Scientist: What is the target?

Colleague: A bacterial cytidylyltransferase, or possibly one domain of it.

Scientist: Here are the starting sequences.

Target: MDTKTALSKKQRRFPLRVLGVIPARGGSKGVPRKNIKLLAGKPLLAYMLGAALGSRYFTRVVVSSEDDEILKVAKKYGGLKVPLRRPKELAEDTSPDVPMLQHAVRETERQDGVMFDYVVQLHATTPFMTSGDIDGALTKLFENQKADSVVSVFQVNSYHPIKLKKIVNDKLEQYVEAFEEKTTSRRQDLYPVYKRNGGLYASKRSVVMDLGRVWGDHVLPYVMPDHQSIEIDSQTDFLMADLLMRHMKKQKPKLL

The 63-residue minibinder: DRQEMARLLKEILKGVSPEIVAHVEDYMRNGSFTEEQKRRIMDYIDNNDVSPGMKQLLLVLMQ

Predicted structure:
């Protein structure tokens, strides 16, 4: 009720138009061709794409890539409207995320003749995120009148930022100046810590298009368990994820 | 293949404590962990900076 009331003041369109964007450039340093490397028999990007397509909220899902092979894989697993060619200058190692998201919004709005209300960035390197997780995060965002974004996170229990140090000229210094640790701290004396799991960043369209940001000023957390927060950055990460994904497939009954 | 799994586990376990490696090697020979070994592995998980992937792998092995 409150969500509809707030949105009607803005002359809100029904139903909500939600764009899912899976960035998948061809260059990857830690794991060559990571996005299309097979994880338990399927290309890595196919897991997040499947989760996104299984979500109840997306009106459009795209895989943004400059790479022809990746676009062909995206078409194979998601259909004709999923591949979205990204300009090469937006796919360099140092390219920031926002221009890529803005390109995805402009191009898909042009293609579909609509204006999206929300933009959701989804990373293939968090392949254990499910449609249920995506729906949970988006439901939380859509039901909160004041929030402009939601980010998936997980709790880190044995690792606290107050314990982070840096070495500068062979001198141990505090990494975060707001935290000073002069003696060891006990875990039970510290605030809970959450880390982004890299899987989902959802924002109102205006956060991306007008503010030029991935998330805004009122950011909701969506807390996920550790086993769904596995990220793939290294070859070792890929090997662990492969084993775990194969294990899951053998023990879980098919939902279909 | 058990030889391939043993090779993969040894690769994955580089950088974990020698005690945990020894417990996993016993697992590969015996097919299970003892309750004492499970307790030791859980203590390691609780008191160290263990990635979500490594934590889940160890939990799955202890099932």
């Amino acid at each position: 009720m409150d969500t509809k009331t707030a949105l009607s003041k803005k002359q809100r369109r029904f139903p909500l138009r939600v764009l899912g964007v899976i960035p998948a450039r061809g260059g990857s340093k830690g794991v060559p061709r990571k996005n299309i490397k097979l994880l338990a028999g399927k290309p890595l990007l196919a897991y997040m794409l499947g989760a996104a397509l299984g979500s109840r909220y997306f009106t459009r899902v795209v895989v943004s890539s400059e790479d022809d092979e990746i676009l062909k894989v995206a078409k194979k697993y998601g259909g004709l409207k999923v591949p979205l060619r990204r300009p090469k200058e937006l796919a360099e190692d140092t390219s920031p995320d926002v221009p890529m998201l803005q390109h995805a919004v402009r191009e898909t709005e042009r293609q579909d003749g609509v204006m999206f209300d929300y933009v959701v960035q989804l990373h293939a390197t968090t392949p254990f995120m499910t449609s249920g997780d995506i729906d949970g995060a988006l439901t939380k965002l859509f039901e909160n009148q004041k929030a402009d974004s939601v980010v998936s996170v997980f709790q880190v229990n044995s690792y606290h930022p107050i314990k982070l140090k840096k070495i500068v000229n062979d001198k141990l210094e505090q990494y975060v100046e707001a935290f000073e640790e002069k003696t060891t701290s006990r875990r039970q004396d510290l605030y809970p810590v959450y880390k982004r799991n890299g899987g989902l960043y959802a924002s109102k369209r205006s956060v991306v298009m007008d503010l030029g940001r991935v998330w805004g000023d009122h950011v909701l957390p969506y807390v996920m368990p550790d086993h769904q927060s596995i990220e793939i950055d290294s070859q070792t990460d890929f090997l662990m994820a492969d084993l775990l994904m194969r294990h899951m497939k053998k023990q879980k009954p098919k939902l279909l | 293949d058990r030889q391939e799994m043993a090779r993969l586990l040894k690769e994955i376990l580089k950088g974990v404590s020698p005690e945990i490696v020894a417990h996993v090697e016993d697992y590969m020979r015996n097919g299970s962990f003892t309750e004492e070994q499970k307790r030791r592995i859980m203590d390691y998980i609780d008191n160290n900076d263990v990635s979500p992937g490594m934590k889940q792998l160890l939990l799955v092995l202890m099932q």

Where is the site?

Colleague: It centres on a helical stretch of the target carrying L239, M240, L243, L244 and H247, with D226, H227, I230, F154, S158 and Y159 alongside. The binder meets it with helix 1, helix 4 and a loop. Every structure and outcome here comes from prediction rather than measurement.

Scientist: The first step is G53K, in the binder's helix 4. Upgrade or downgrade?

Colleague: A large predicted downgrade. G53 only grazes the target's I230, M240 and L244, and with lysine the binder has no reliable placement. There is probably no room for a long, charged side chain against that nonpolar surface.

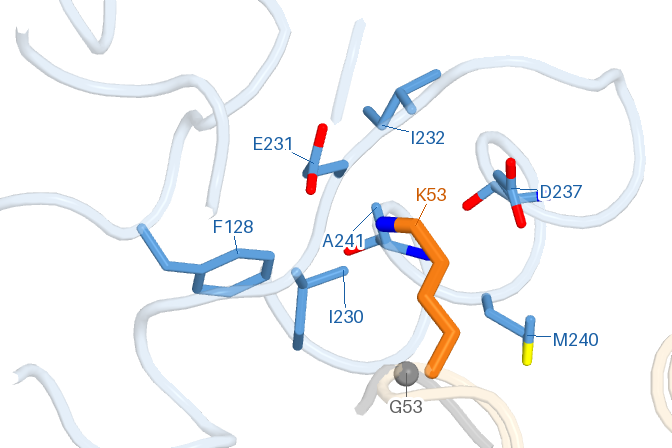
G53K laid onto the earlier pose near the target's I230, D237 and M240, with the old side chain gray, the new one orange and target residues blue. Here and below, any dashes link polar atoms that lie close in one sampled model; the text follows the consensus of the predictions, so the two can differ.

Scientist: Is V60L, further along that helix, likely to reinforce the interaction?

Colleague: Yes, it is predicted to, and this becomes the best design so far. Both side chains rest against the target's H247, but leucine reaches further. Elsewhere, the binder's E4 gains contact with L243 and a salt bridge to R246, and its M5 reaches H247. Binder residues I12 and M54 loosen from L239 and M240, respectively. The benefit may come from this resettling.

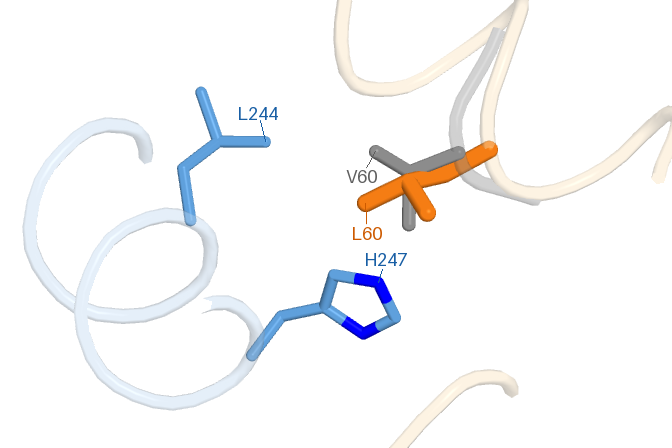
V60L beside the target's L244 and H247.

Scientist: With P52R in helix 4, how does it compare with the best design so far?

Colleague: It is predicted to bind far worse. The binder's proline nestles among the target's F154, D226, S229 and I230, while arginine leaves the docking uncertain. A compact ring seems to suit this spot better than a long, charged chain.

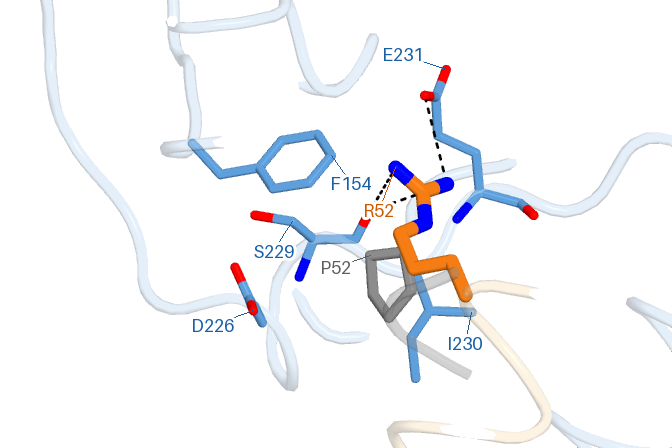
P52R among the target's F154, D226, S229 and I230.

Scientist: Does L60M help or hurt?

Colleague: It hurts predicted binding, so leucine stays. Methionine keeps the target's H247 and adds L244, and some other contacts form. However, the binder's E4, M5 and L8 lose their contacts with L243, H247 and M240, respectively. The more flexible side chain may support helix 1's position less well.

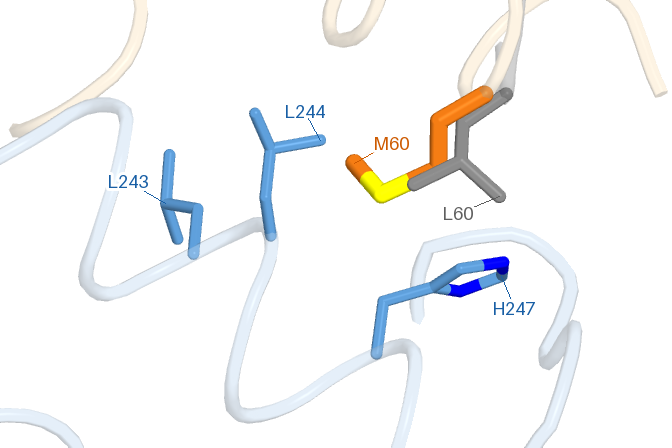
L60M near the target's L243, L244 and H247.

Scientist: How does K55N, also in helix 4, affect recognition?

Colleague: Predicted recognition suffers greatly. The binder's lysine forms a salt bridge with the target's D226. Asparagine is shorter and neutral, so it cannot make that pairing, which may be why no dependable complex emerges.

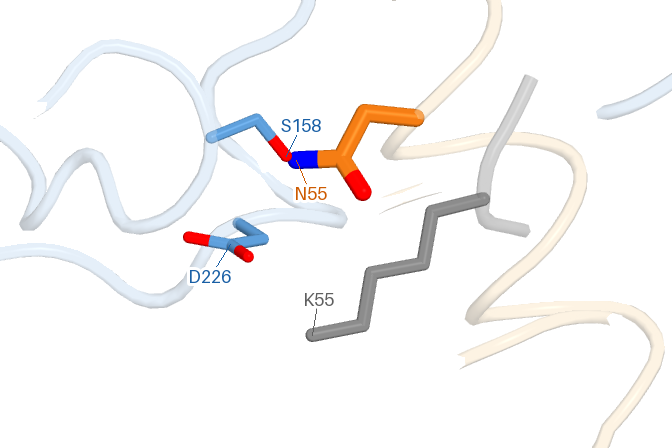
K55N near the target's S158 and D226.

Scientist: Does its neighbour M54Q give tighter binding?

Colleague: No, much weaker binding is predicted, and the binder's position becomes unclear. M54 now only brushes the target's M240, so the contacts do not explain this. A polar amide might disturb the binder's own packing.

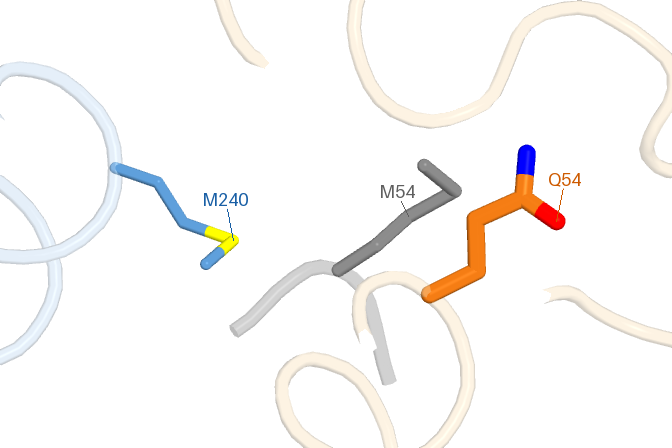
M54Q beside the target's M240.

Scientist: Is E4N, in helix 1, an upgrade or a downgrade?

Colleague: A steep downgrade in the prediction. Glutamate lies against the target's L243 and pairs with R246, whereas asparagine holds no lasting contact. The binder's M5 also leaves H247 and its L8 leaves M240, although I12 and M54 regain contacts. Losing the charge pair plausibly loosens this end of the helix.

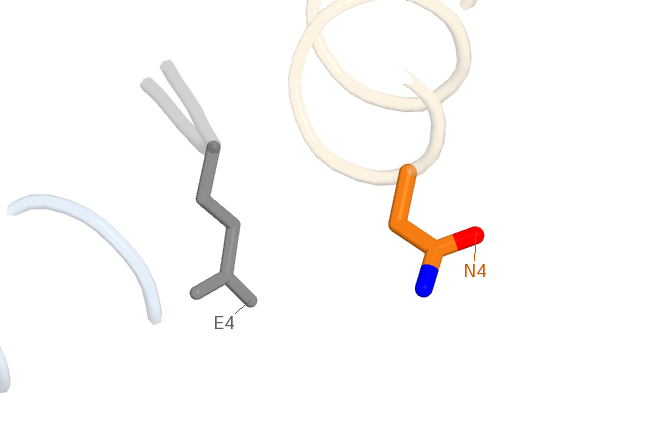
E4N with the old binder laid onto the new pose, and no target residue close enough to draw.

Scientist: Is Q56R, in helix 4, likely to strengthen the interaction?

Colleague: No, it is expected to undermine it severely. The binder's glutamine fits against the target's H227 and L244, but the arginine variant finds no convincing pose. Extra length and charge may be hard to accommodate there.

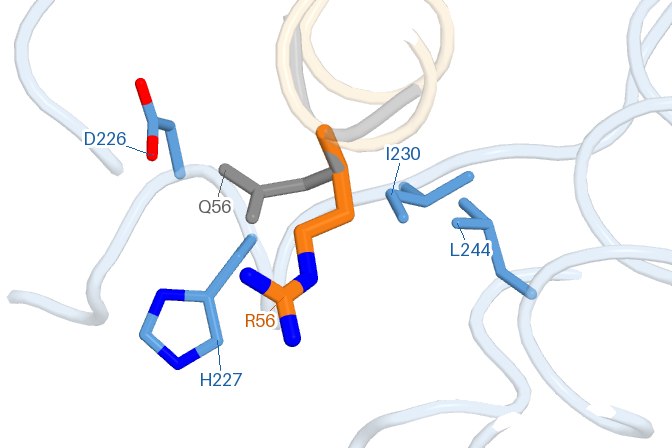
Q56R among the target's D226, H227, I230 and L244.

Scientist: How does P52Q compare with the best design so far?

Colleague: Predicted binding is far worse. Proline's fit against the target's F154, D226, S229 and I230 gives way to an uncertain arrangement. Glutamine is neutral, so arginine's charge is probably not the whole explanation at this position. Proline's shape or backbone rigidity likely matters.

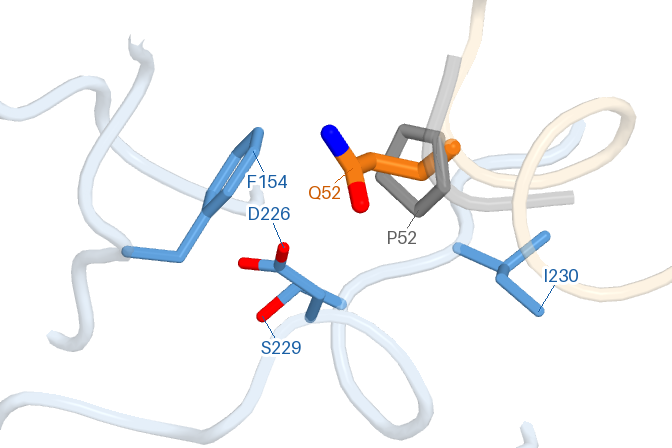
P52Q among the target's F154, D226, S229 and I230.

Scientist: Does the helix 4 substitution L57Y help or hurt?

Colleague: It hurts badly, by prediction. The binder's leucine sits on the target's M240 and L244, and with tyrosine no trustworthy pose appears. A broad ring with a polar tip may crowd this hydrophobic patch.

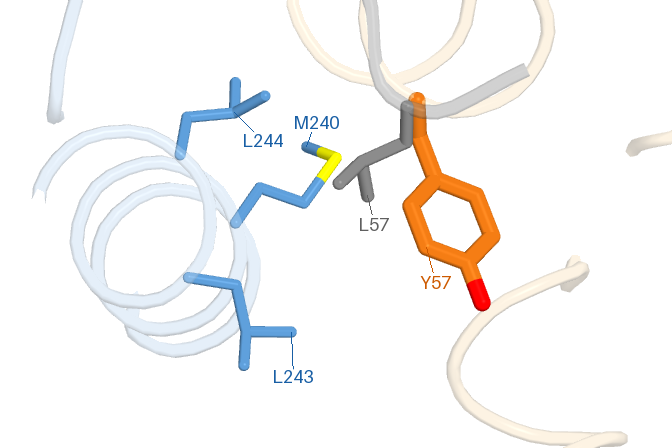
L57Y laid onto the earlier pose, near the target's M240, L243 and L244.

Scientist: What does K55Y do for recognition?

Colleague: Modelled recognition drops sharply, with no settled placement. Tyrosine is large, but like asparagine it cannot replace lysine's salt bridge to the target's D226. Together, the two substitutions suggest that positive charge matters here.

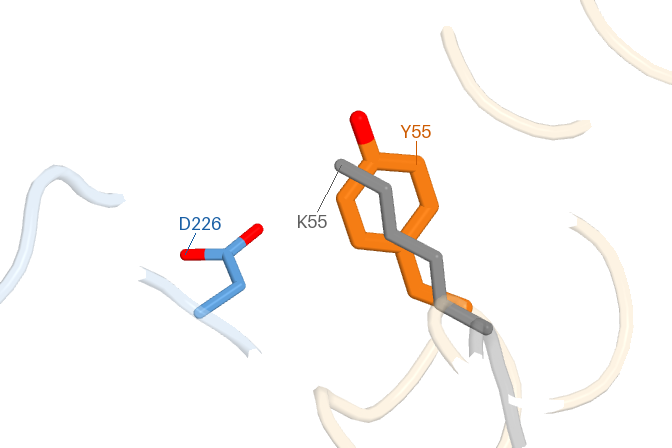
K55Y beside the target's D226.

Scientist: Does D1L, at the binder's N terminus, bind more tightly than the best design so far?

Colleague: Yes, tighter binding is predicted, and it is carried forward along with V60L. Aspartate has no stable contact, while leucine lies against the target's L243, R246 and H247. It probably extends the hydrophobic interface, since even arginine and histidine offer surfaces that a nonpolar group can cover.

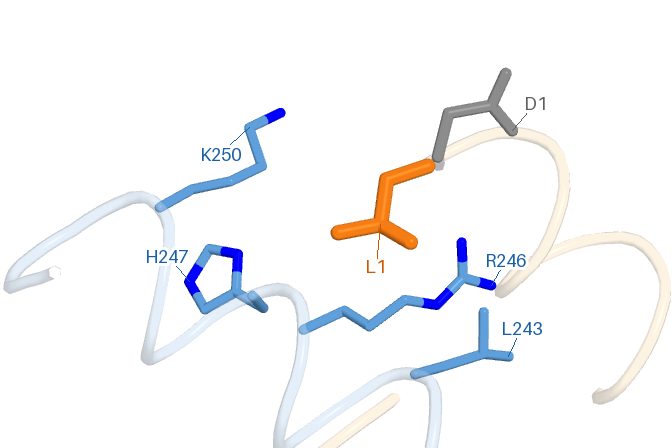
D1L near the target's L243, R246, H247 and K250.

Scientist: Is M5E, in helix 1, an upgrade or a downgrade?

Colleague: A major predicted downgrade. Methionine touches the target's L243 and H247, and glutamate keeps only L243. The target's R246 also loses both its contact with the binder's L1 and its salt bridge with E4. A charge in this nonpolar cluster seems to unsettle the neighbours.

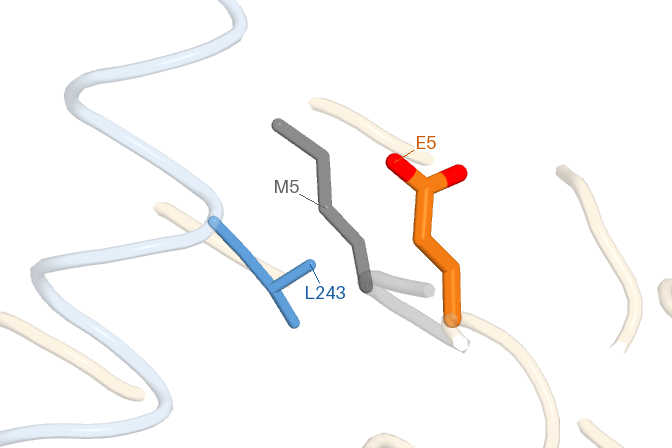
M5E beside the target's L243, with the old binder laid onto the new pose.

Scientist: Is E4A likely to reinforce the interaction?

Colleague: No, the prediction has it greatly undermined. Alanine still touches the target's L243, and the binder's L60 picks up L244, but the salt bridge to R246 is gone. Asparagine loses it too, which points to the charge pair as glutamate's main contribution.

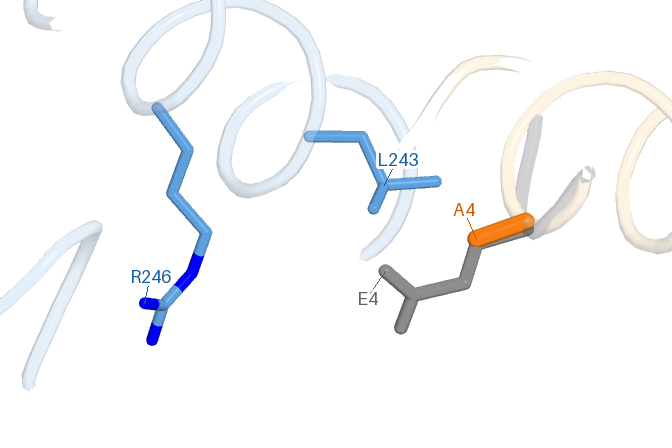
E4A near the target's L243 and R246.

Scientist: How does Q56L compare with the best design so far?

Colleague: It is expected to bind worse. Leucine meets the target's H227 and L244 just as glutamine does, so the contacts leave this unexplained. Given the arginine result, a neutral, polar side chain of moderate length may fit best.

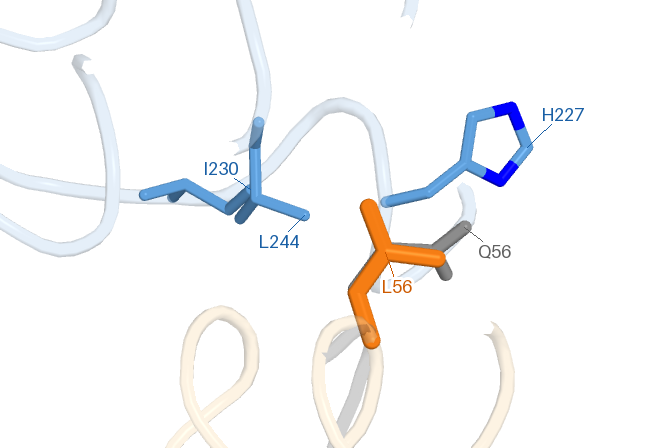
Q56L near the target's H227, I230 and L244.

Scientist: Does L57A help or hurt?

Colleague: It hurts computed binding. Alanine retains the target's M240 but no longer reaches L244. Helix 1 adjusts, with the binder's L1 meeting K250, M5 meeting L244, and L9 replacing I12 against M240. That apparently does not make up for the lost hydrophobic bulk.

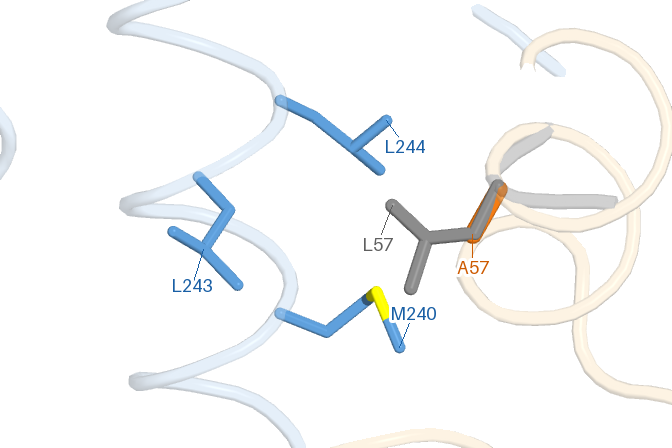
L57A near the target's M240, L243 and L244.

Scientist: With D1L now in place, what does L57Y do for recognition?

Colleague: Predicted recognition again suffers greatly. Leucine's contacts with the target's M240 and L244 give way to an unresolved pose. Alanine seems too small here and tyrosine too large.

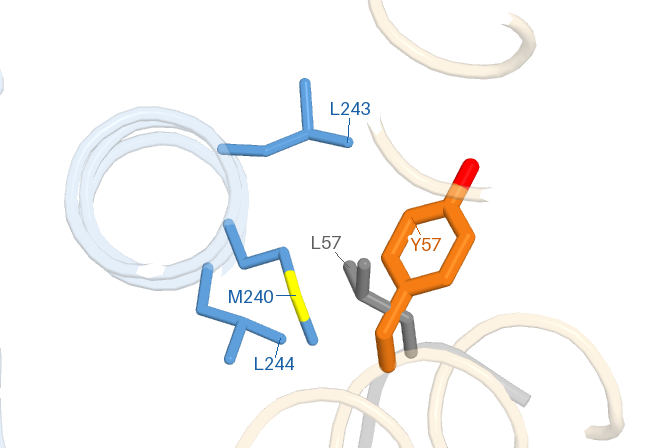
L57Y beside the target's M240, L243 and L244.

Scientist: Which design is best overall?

Colleague: The one with V60L and D1L. It is predicted to bind far better than the start, with a confidently modelled interface.

Its sequence: LRQEMARLLKEILKGVSPEIVAHVEDYMRNGSFTEEQKRRIMDYIDNNDVSPGMKQLLLLLMQ

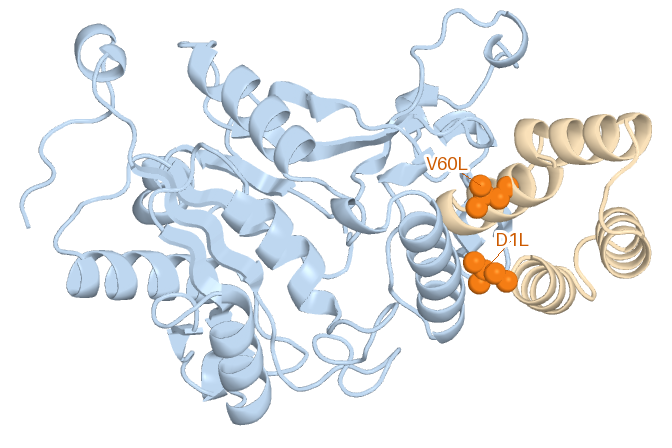
The final complex, with the target pale blue, the binder pale orange and the side chains that differ from the start as orange spheres.

Scientist: So what does this target want from a binder?

Colleague: The predictions favor nonpolar side chains along the target's M240, L243, L244 and H247: leucine at binder positions 1, 57 and 60, and methionine at 5. The binder's L8 and I12 extend that surface, while its N48 backbone hydrogen-bonds to S158 and its D49 rests on Y159, though none of these four is varied. Two salt bridges flank the patch, from the binder's E4 to R246 and from its K55 to D226. In helix 4, the predictions also prefer proline at 52, glycine at 53, methionine at 54 and glutamine at 56. They argue against neutralising either salt bridge, putting charge into the nonpolar cluster, placing long side chains at 52 or 53, and making 57 much larger or smaller.